Designing a minibinder against a 16S rRNA aminocarboxypropyltransferase

The target is the 16S rRNA aminocarboxypropyltransferase from Nitrososphaerota.

Target sequence: MSESSAIPLELAVLMYRQDDPNKCTASRLVKFKMAKEVRRVPITFLVLNPFAEKMVTPNDMKKFRGICAIDCSWKLATQVINTSKKFFNNRKLPALLAGNPTNYAKLGMLSTVEAISAALYILNYKEMAREILNKFKWGHTFMDLNSEILEDYSHALGQDEIITIEKDYFPHIFNS

Starting binder sequence: MTAKELKEKLLKLGIESFHKEHGQSPDAENIEGLKSIIMRRVKKPAEKEFPEEWAKVEKEEKQ

Predicted complex (target, then binder):
């Protein structure tokens, strides 16, 4: 058994439910029993928040009992910022390309399952990262786009090295 | 073949292959990230088959 499979990370989603919840990958993860829906973020979980200042890095490995994704509409993005100051362990993801059909190849337009998979990969739960994507027909596209950069991120010594990796992979995007 | 022609050919082939494999066709304005990934993947084969032209491609990319 690999070191990353010794104690599985728990997965949670905090959904700001709207009248149209049916297309979100968070709901599908809950239906597949791969993540739990929660009404508040557990204080022992890493929180995926796109507005956080700190990035997910390998330094977060084994510090948290689980990963919680926040699934909300863009109209609620300001509300998420205010709420994020109430969470203890906020992290954002580094630059990645979306594999989902809606945002295919767009930078940073990840679905909830893609965001969780990326965090798992960077934290060295690489088998689990691939497994949750297998529930989605397009899941392999996300990993095929990002496998090299995710591997590099998973070996980064800290956030400064993550930023260096981003610039190396996407110089035309980050050299302004 | 010029360095510019080599780069354009390798990008075209790599992008077409990736879209066919994944059944997707993103609009042109959103493919700069994909182009960067393809350029990284073609480096080793390009160095082997077109060493002088690829060296020029990489020099021009630094500028």
């Amino acid at each position: 058994m690999s070191e990353s499979s010794a104690i599985p990370l728990e997965l949670a989603v905090l959904m700001y439910r709207q009248d149209d919840p049916n297309k979100c990958t968070a709901s599908r993860l809950v239906k597949f029993k791969m993540a739990k829906e929660v009404r508040r973020v557990p204080i022992t979980f890493l929180v995926l928040n796109p507005f956080a200042e700190k990035m997910v890095t390998p330094n977060d490995m084994k510090k948290f009992r689980g990963i919680c994704a926040i699934d909300c509409s863009w109209k609620l993005a300001t509300q998420v910022i205010n709420t994020s100051k109430k969470f203890f362990n906020n992290r954002k993801l580094p630059a990645l390309l979306a594999g989902n059909p809606t945002n295919y190849a767009k930078l940073g337009m990840l679905s909830t399952v893609e965001a969780i998979s990326a965090a798992l990969y960077i934290l060295n739960y690489k088998e689990m990262a691939r497994e949750i994507l297998n529930k989605f027909k397009w899941g392999h596209t996300f990993m095929d786009l990002n496998s090299e950069i995710l591997e590099d991120y998973s070996h980064a010594l800290g956030q400064d090295e993550i930023i260096t990796i981003e610039k190396d992979y996407f110089p035309h995007i980050f050299n302004s | 073949m010029t360095a510019k022609e080599l780069k354009e050919k390798l990008l075209k082939l790599g992008i077409e292959s990736f879209h066919k494999e994944h059944g997707q066709s993103p609009d042109a304005e959103n493919i700069e990230g994909l182009k960067s990934i393809i350029m990284r993947r073609v480096k080793k084969p390009a160095e082997k088959e077109f060493p002088e032209e690829w060296a020029k491609v990489e020099k021009e990319e630094k500028q």

Every structure described here, and every gain or loss in binding, is computed rather than measured.

1. For the binder's P26L+S36I variant, which way does predicted binding move? Upward: it improves, and this design becomes the running best. Ser36, on the binder's second helix, only grazes target Tyr169 and Phe170, whereas Ile36 rests against Phe170. In the binder's loop, Leu26 gives up the contacts of Pro26 with target Tyr104 and Ala105. Elsewhere, binder Phe18 gains contact with target Thr141, and binder Ile37 with target Leu97. A nonpolar side chain against an aromatic ring plausibly helps, though neither mutation is tested alone.

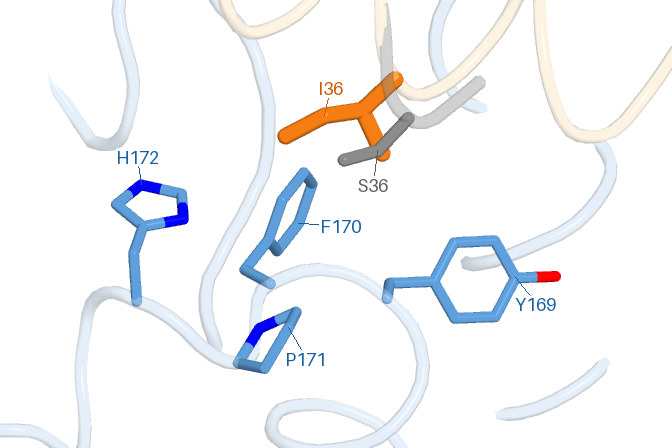
S36I near target Tyr169, Phe170, Pro171 and His172, with the old side chain gray, the new one orange and target residues blue. In every panel, a dashed line is a polar contact in that particular model; only those that persist from model to model count as bonds in the text.

2. Suppose I31L+R40V were present: would the design be predicted to bind more poorly? Yes, far more poorly, and no reliable bound arrangement emerges. In the running best, loop residue Ile31 lies against target Tyr104 and Ala105. Arg40, on the second helix, forms a salt bridge with target Asp168, hydrogen-bonds to its backbone and leans on target Tyr169. Valine has neither the charge nor the reach for this, which may contribute to the loss.

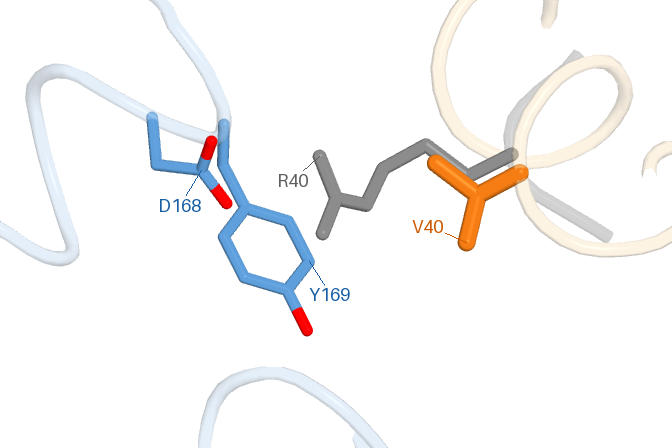
R40V, laid onto the earlier design's pose, beside target Asp168 and Tyr169.

3. How is predicted binding affected by A28D+L34M? Very negatively, and the binder cannot be placed with confidence. In the running best, loop residue Ala28 brushes target Tyr104, while Leu34 on the second helix lightly touches target Leu97, Tyr104, Ala105 and Leu145. Such faint contacts do not explain so large a drop. A new charge beside the tyrosine, or disturbed packing within the binder, could be responsible.

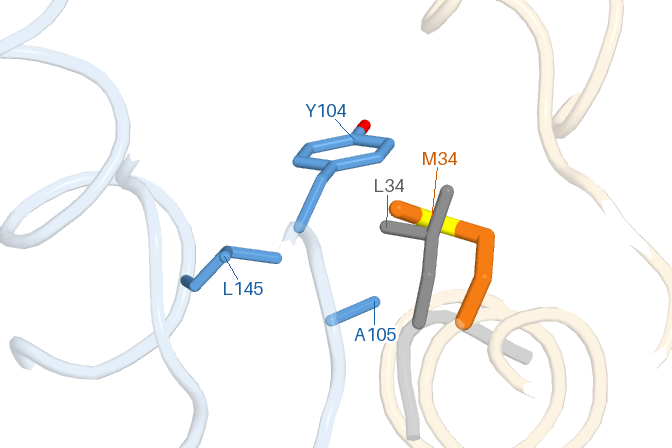
L34M beside target Tyr104, Ala105 and Leu145.

4. Does I31L+R40K hurt predicted binding? Yes, it does, so the running best stands. Binder Leu31 only skims target Tyr104, losing isoleucine's fit against Tyr104 and Ala105. Binder Lys40 keeps the salt bridge to target Asp168 and the contact with Tyr169, but loses the backbone hydrogen bond. Design 2 differs only in having valine here and fares much worse, which suggests that a long, positive side chain matters at position 40.

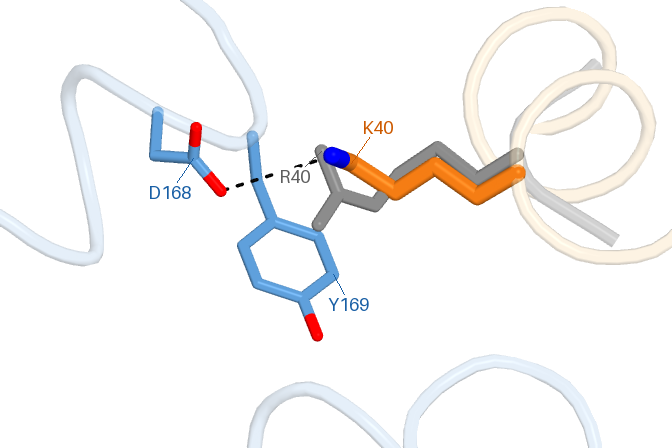
R40K beside target Asp168 and Tyr169.

5. For the H22N+I36R variant, in which direction does modelled binding change? Steeply downward, leaving no trustworthy model of the complex. In the running best, His22 on the first helix nestles against target His140, Thr141 and Asp144 and hydrogen-bonds to each. The shorter asparagine may fail to span this site, while arginine at binder position 36 brings a charge to the nonpolar contact with target Phe170. Either could be costly.

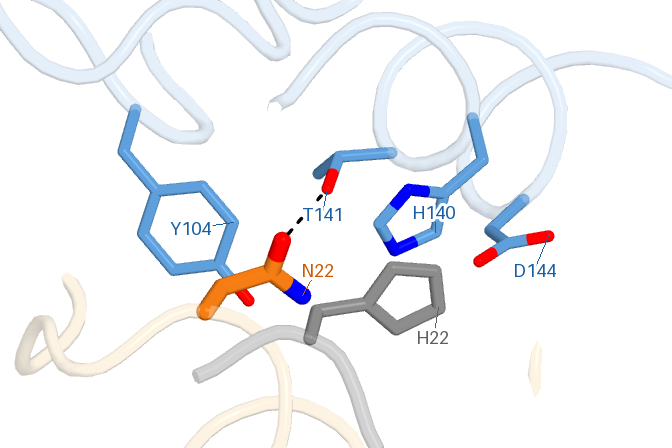
H22N among target Tyr104, His140, Thr141 and Asp144.

6. Suppose the binder carried A28L+N30S: would it be expected to become a poorer binder? Yes, a much poorer one, with no dependable placement on the target. Both loop residues are peripheral in the running best: Ala28 grazes target Tyr104, and Asn30 grazes target Tyr104, Ala105 and Lys106. The contacts leave the result unexplained, although a change in loop shape is possible.

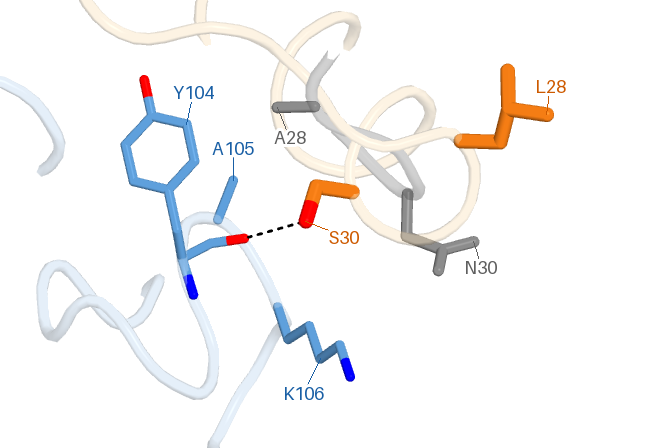
A28L+N30S near target Tyr104, Ala105 and Lys106.

7. How does F18V+I37A affect computed binding? Very negatively, and the bound arrangement becomes uncertain. In the running best, Phe18 on the first helix sits against target Tyr104, Thr141, Asp144 and Leu145, while Ile37 on the second meets target Leu97 and Tyr169. Shrinking both probably hollows out the hydrophobic middle of the interface, though their shares of the loss cannot be separated.

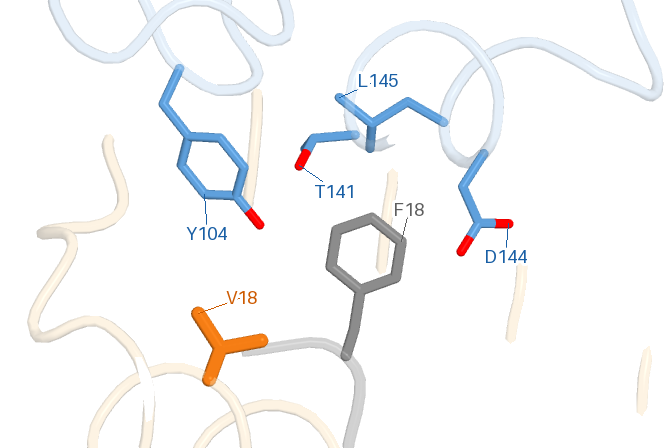
F18V, laid onto the earlier design's pose, with target Tyr104, Thr141, Asp144 and Leu145.

8. Does H19F+E21N hurt the design's predicted binding? Yes, badly, and no convincing complex results. On the first helix of the running best, His19 touches and hydrogen-bonds to target Tyr104, and Glu21 sits near the similarly negative target Asp144. Asparagine should ease that repulsion, so suspicion falls on phenylalanine, whose ring cannot supply the hydrogen bond. That remains an inference, since the mutations come together.

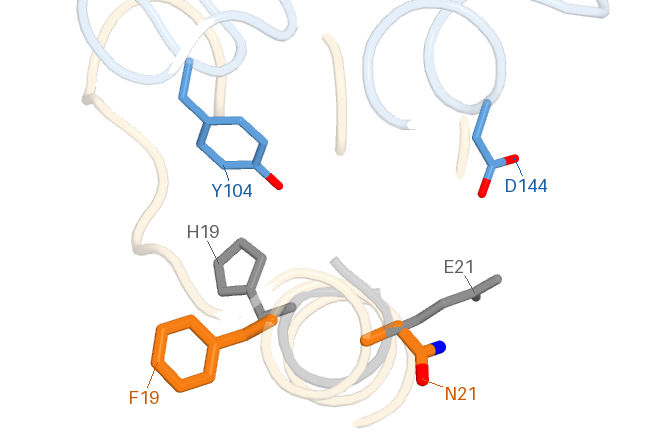
H19F+E21N, laid onto the earlier design's pose, with target Tyr104 and Asp144.

9. For the E21R+Q24M variant, which way does predicted binding shift? Upward, and both mutations join the running best. Where binder Glu21 puts a like charge beside target Asp144, Arg21 forms a salt bridge with it. In the binder's loop, Met24 lies against target Tyr104, as Gln24 does before it. Turning repulsion into attraction is a likely reason for the gain, though the less polar methionine may also suit the ring.

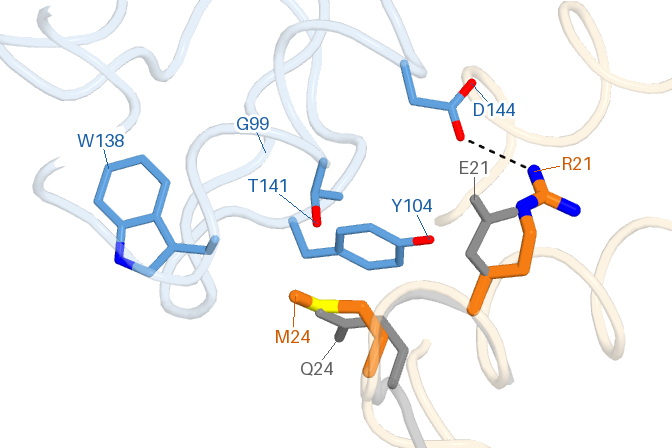
E21R+Q24M with target Gly99, Tyr104, Trp138, Thr141 and Asp144.

10. Suppose L13E+A28V were added: would the design be a poorer binder in the model? No, a better one, and it becomes the running best. Loop residue Ala28 has no stable target contact at this stage, whereas Val28 reaches target Tyr104. Position 13, on the binder's first helix, makes no lasting contact as leucine or glutamate, although an indirect effect is possible. A compact nonpolar addition at 28 may help, but bulk is no guarantee, given the leucine in design 6.

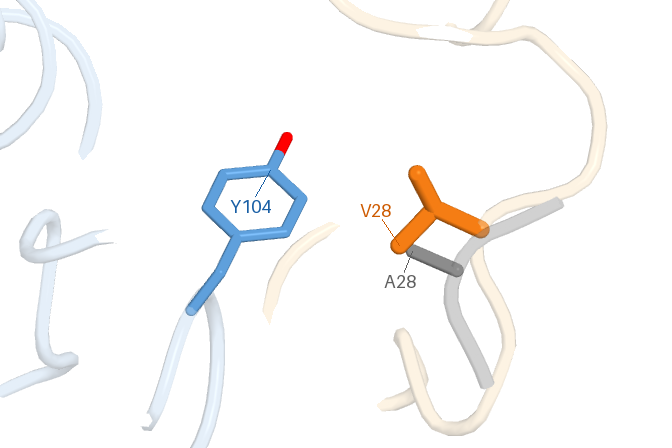
A28V beside target Tyr104.

11. How is modelled binding affected by R21A+I36M? Negatively, so neither mutation is kept. Binder Ala21 loses the salt bridge to target Asp144 and gains nothing in its place. Binder Met36 keeps the contact with target Phe170 and extends to Pro171 and His172. Any benefit from this wider contact apparently fails to make up for the missing charge pair.

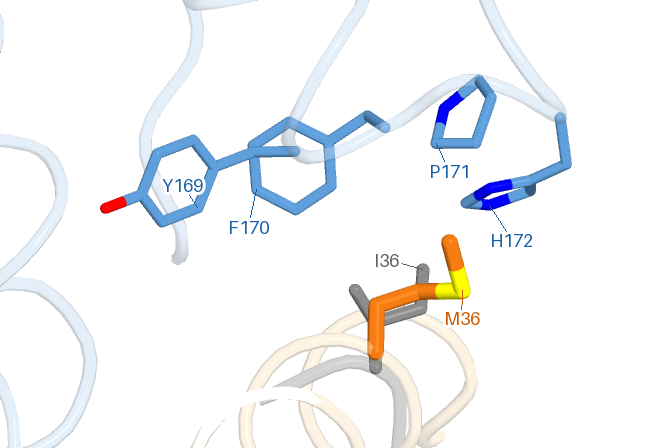
I36M near target Tyr169, Phe170, Pro171 and His172.

12. Does R21E+V42I hurt computed binding? Yes, it does, and the running best is unchanged. Binder Glu21 again sets a negative charge beside target Asp144 in place of the salt bridge. Position 42, on the second helix, has no persistent target contact either way. Binder His22 regains a hydrogen bond to target His140, but that does not rescue the design. Together with designs 9 and 11, this points to a preference for positive charge at 21.

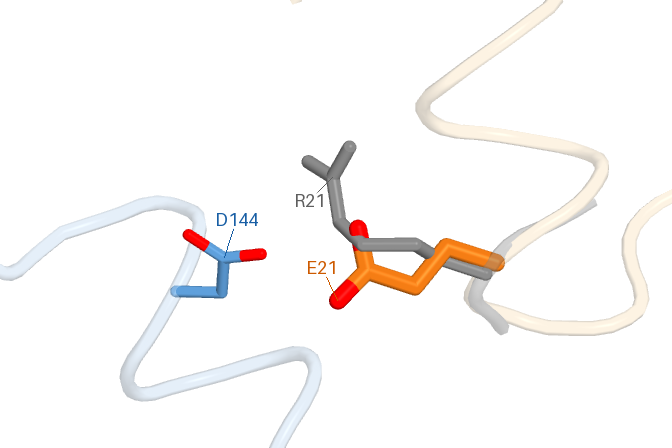
R21E beside target Asp144.

13. For the H22K+M24Y variant, in which direction does expected binding go? Sharply downward, and the binder finds no well-defined position. In the running best, His22 fits against target His140, Thr141 and Asp144, hydrogen-bonding to Thr141 and Asp144. Lysine's charge might seem to suit the aspartate, but its flexible chain probably cannot reproduce the ring's geometry. A bulky tyrosine replacing binder Met24 could also crowd target Tyr104.

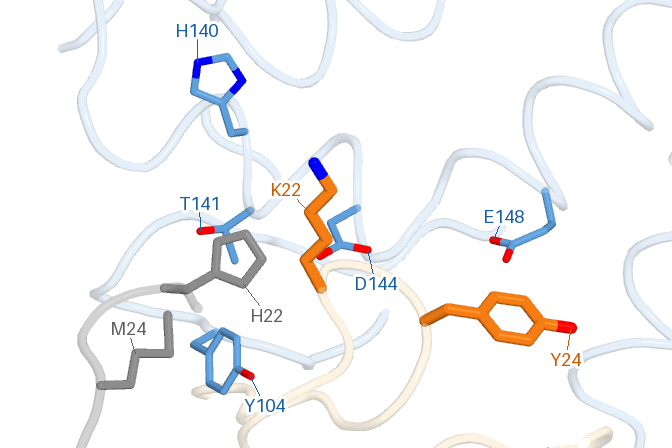
H22K+M24Y, laid onto the earlier design's pose, with target Tyr104, His140, Thr141, Asp144 and Glu148.

14. Suppose G33L+R41G were present: would predicted binding be poorer? Yes, far poorer, with no credible docking. On the second helix of the running best, Arg41 forms salt bridges with target Asp144 and Glu148 and hydrogen-bonds to the Asp144 backbone. Glycine removes that side chain and may loosen the helix. Binder Gly33 lies just within reach of target Leu97 and Ala105, where leucine may not fit.

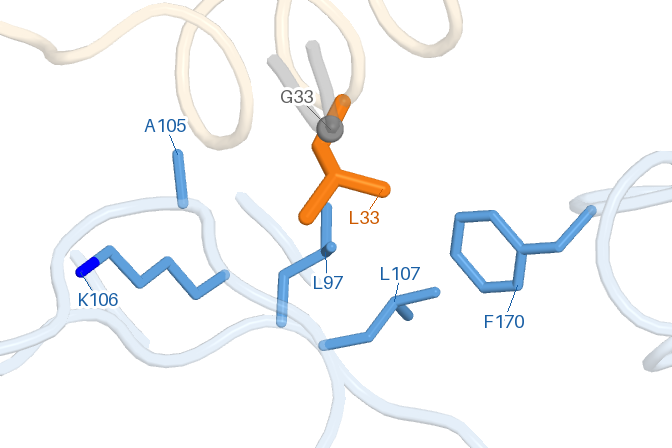
G33L, laid onto the earlier design's pose, with target Leu97, Ala105, Lys106, Leu107 and Phe170.

15. How does predicted binding respond to F18Y+L34I? Very negatively, and the complex can no longer be modelled reliably. Tyrosine adds a hydroxyl where binder Phe18 meets target Tyr104, Thr141, Asp144 and Leu145, perhaps without room for it. Isoleucine branches closer to the backbone than binder Leu34, which touches the target only lightly, and may upset helix packing. Even conservative mutations can be poorly tolerated.

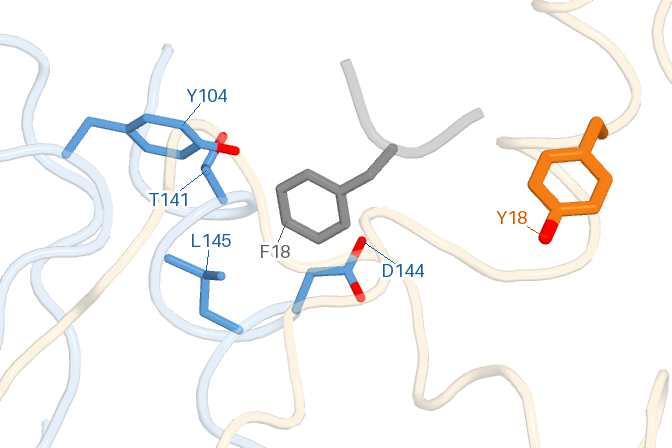
F18Y, laid onto the earlier design's pose, with target Tyr104, Thr141, Asp144 and Leu145.

16. Does H22L+M24L hurt modelled binding? Yes, severely. Binder Leu22 still touches target His140 and Thr141 but loses the hydrogen bonds and the Asp144 contact, while binder Leu24 stays against target Tyr104. The effects spread: binder Phe18 leaves target Thr141, and binder Ile31 leaves target Tyr104 and Ala105, although binder Asn30 picks up target Lys106. Histidine's hydrogen bonds may hold the wider interface in register, which would fit the large losses in designs 5 and 13.

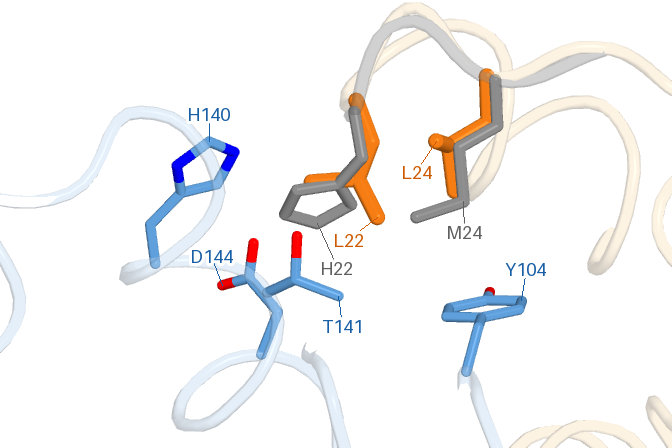
H22L+M24L with target Tyr104, His140, Thr141 and Asp144.

The overall best is design 10, which carries L13E+E21R+Q24M+P26L+A28V+S36I. It is predicted to bind far better than the starting design, and its interface is modelled with confidence.

Final binder sequence: MTAKELKEKLLKEGIESFHKRHGMSLDVENIEGLKIIIMRRVKKPAEKEFPEEWAKVEKEEKQ

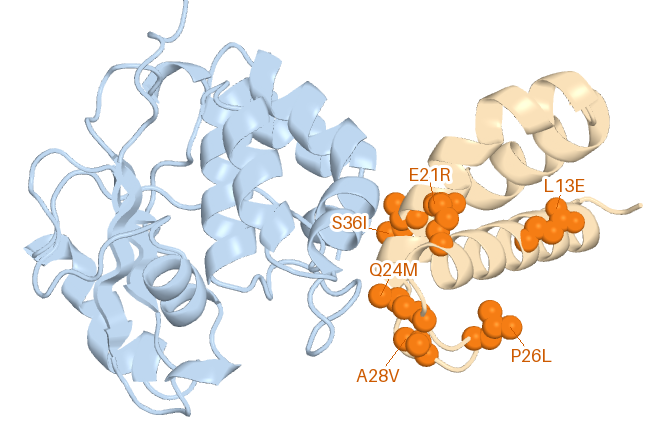
The whole final complex, with the target pale blue, the binder pale orange and side chains that differ from the start as orange spheres.

The predictions favor a binder that covers this target's aromatic and nonpolar residues and meets its acidic ones with positive charge. Binder Phe18 and Ile37 supply the hydrophobic center, against target Tyr104, Leu145, Leu97 and Tyr169, and binder Ile36 covers target Phe170. Around target Tyr104, the favored binder residues are a hydrogen-bonding His19 and the nonpolar Met24, Val28 and Ile31. Binder His22 provides a polar ring for target Thr141 and Asp144. Arginine is favored at binder position 21 for target Asp144, at 40 for Asp168, and at 41 for Asp144 and Glu148.

On the binder, the predictions argue against an acid at 21, replacing His22, shortening Arg40 or Arg41, and shrinking the hydrophobic center. They also counsel care with Phe18, Ile31, Gly33 and Leu34, where every change tried accompanies a loss. Because the mutations come in pairs, these preferences for individual positions remain inferences.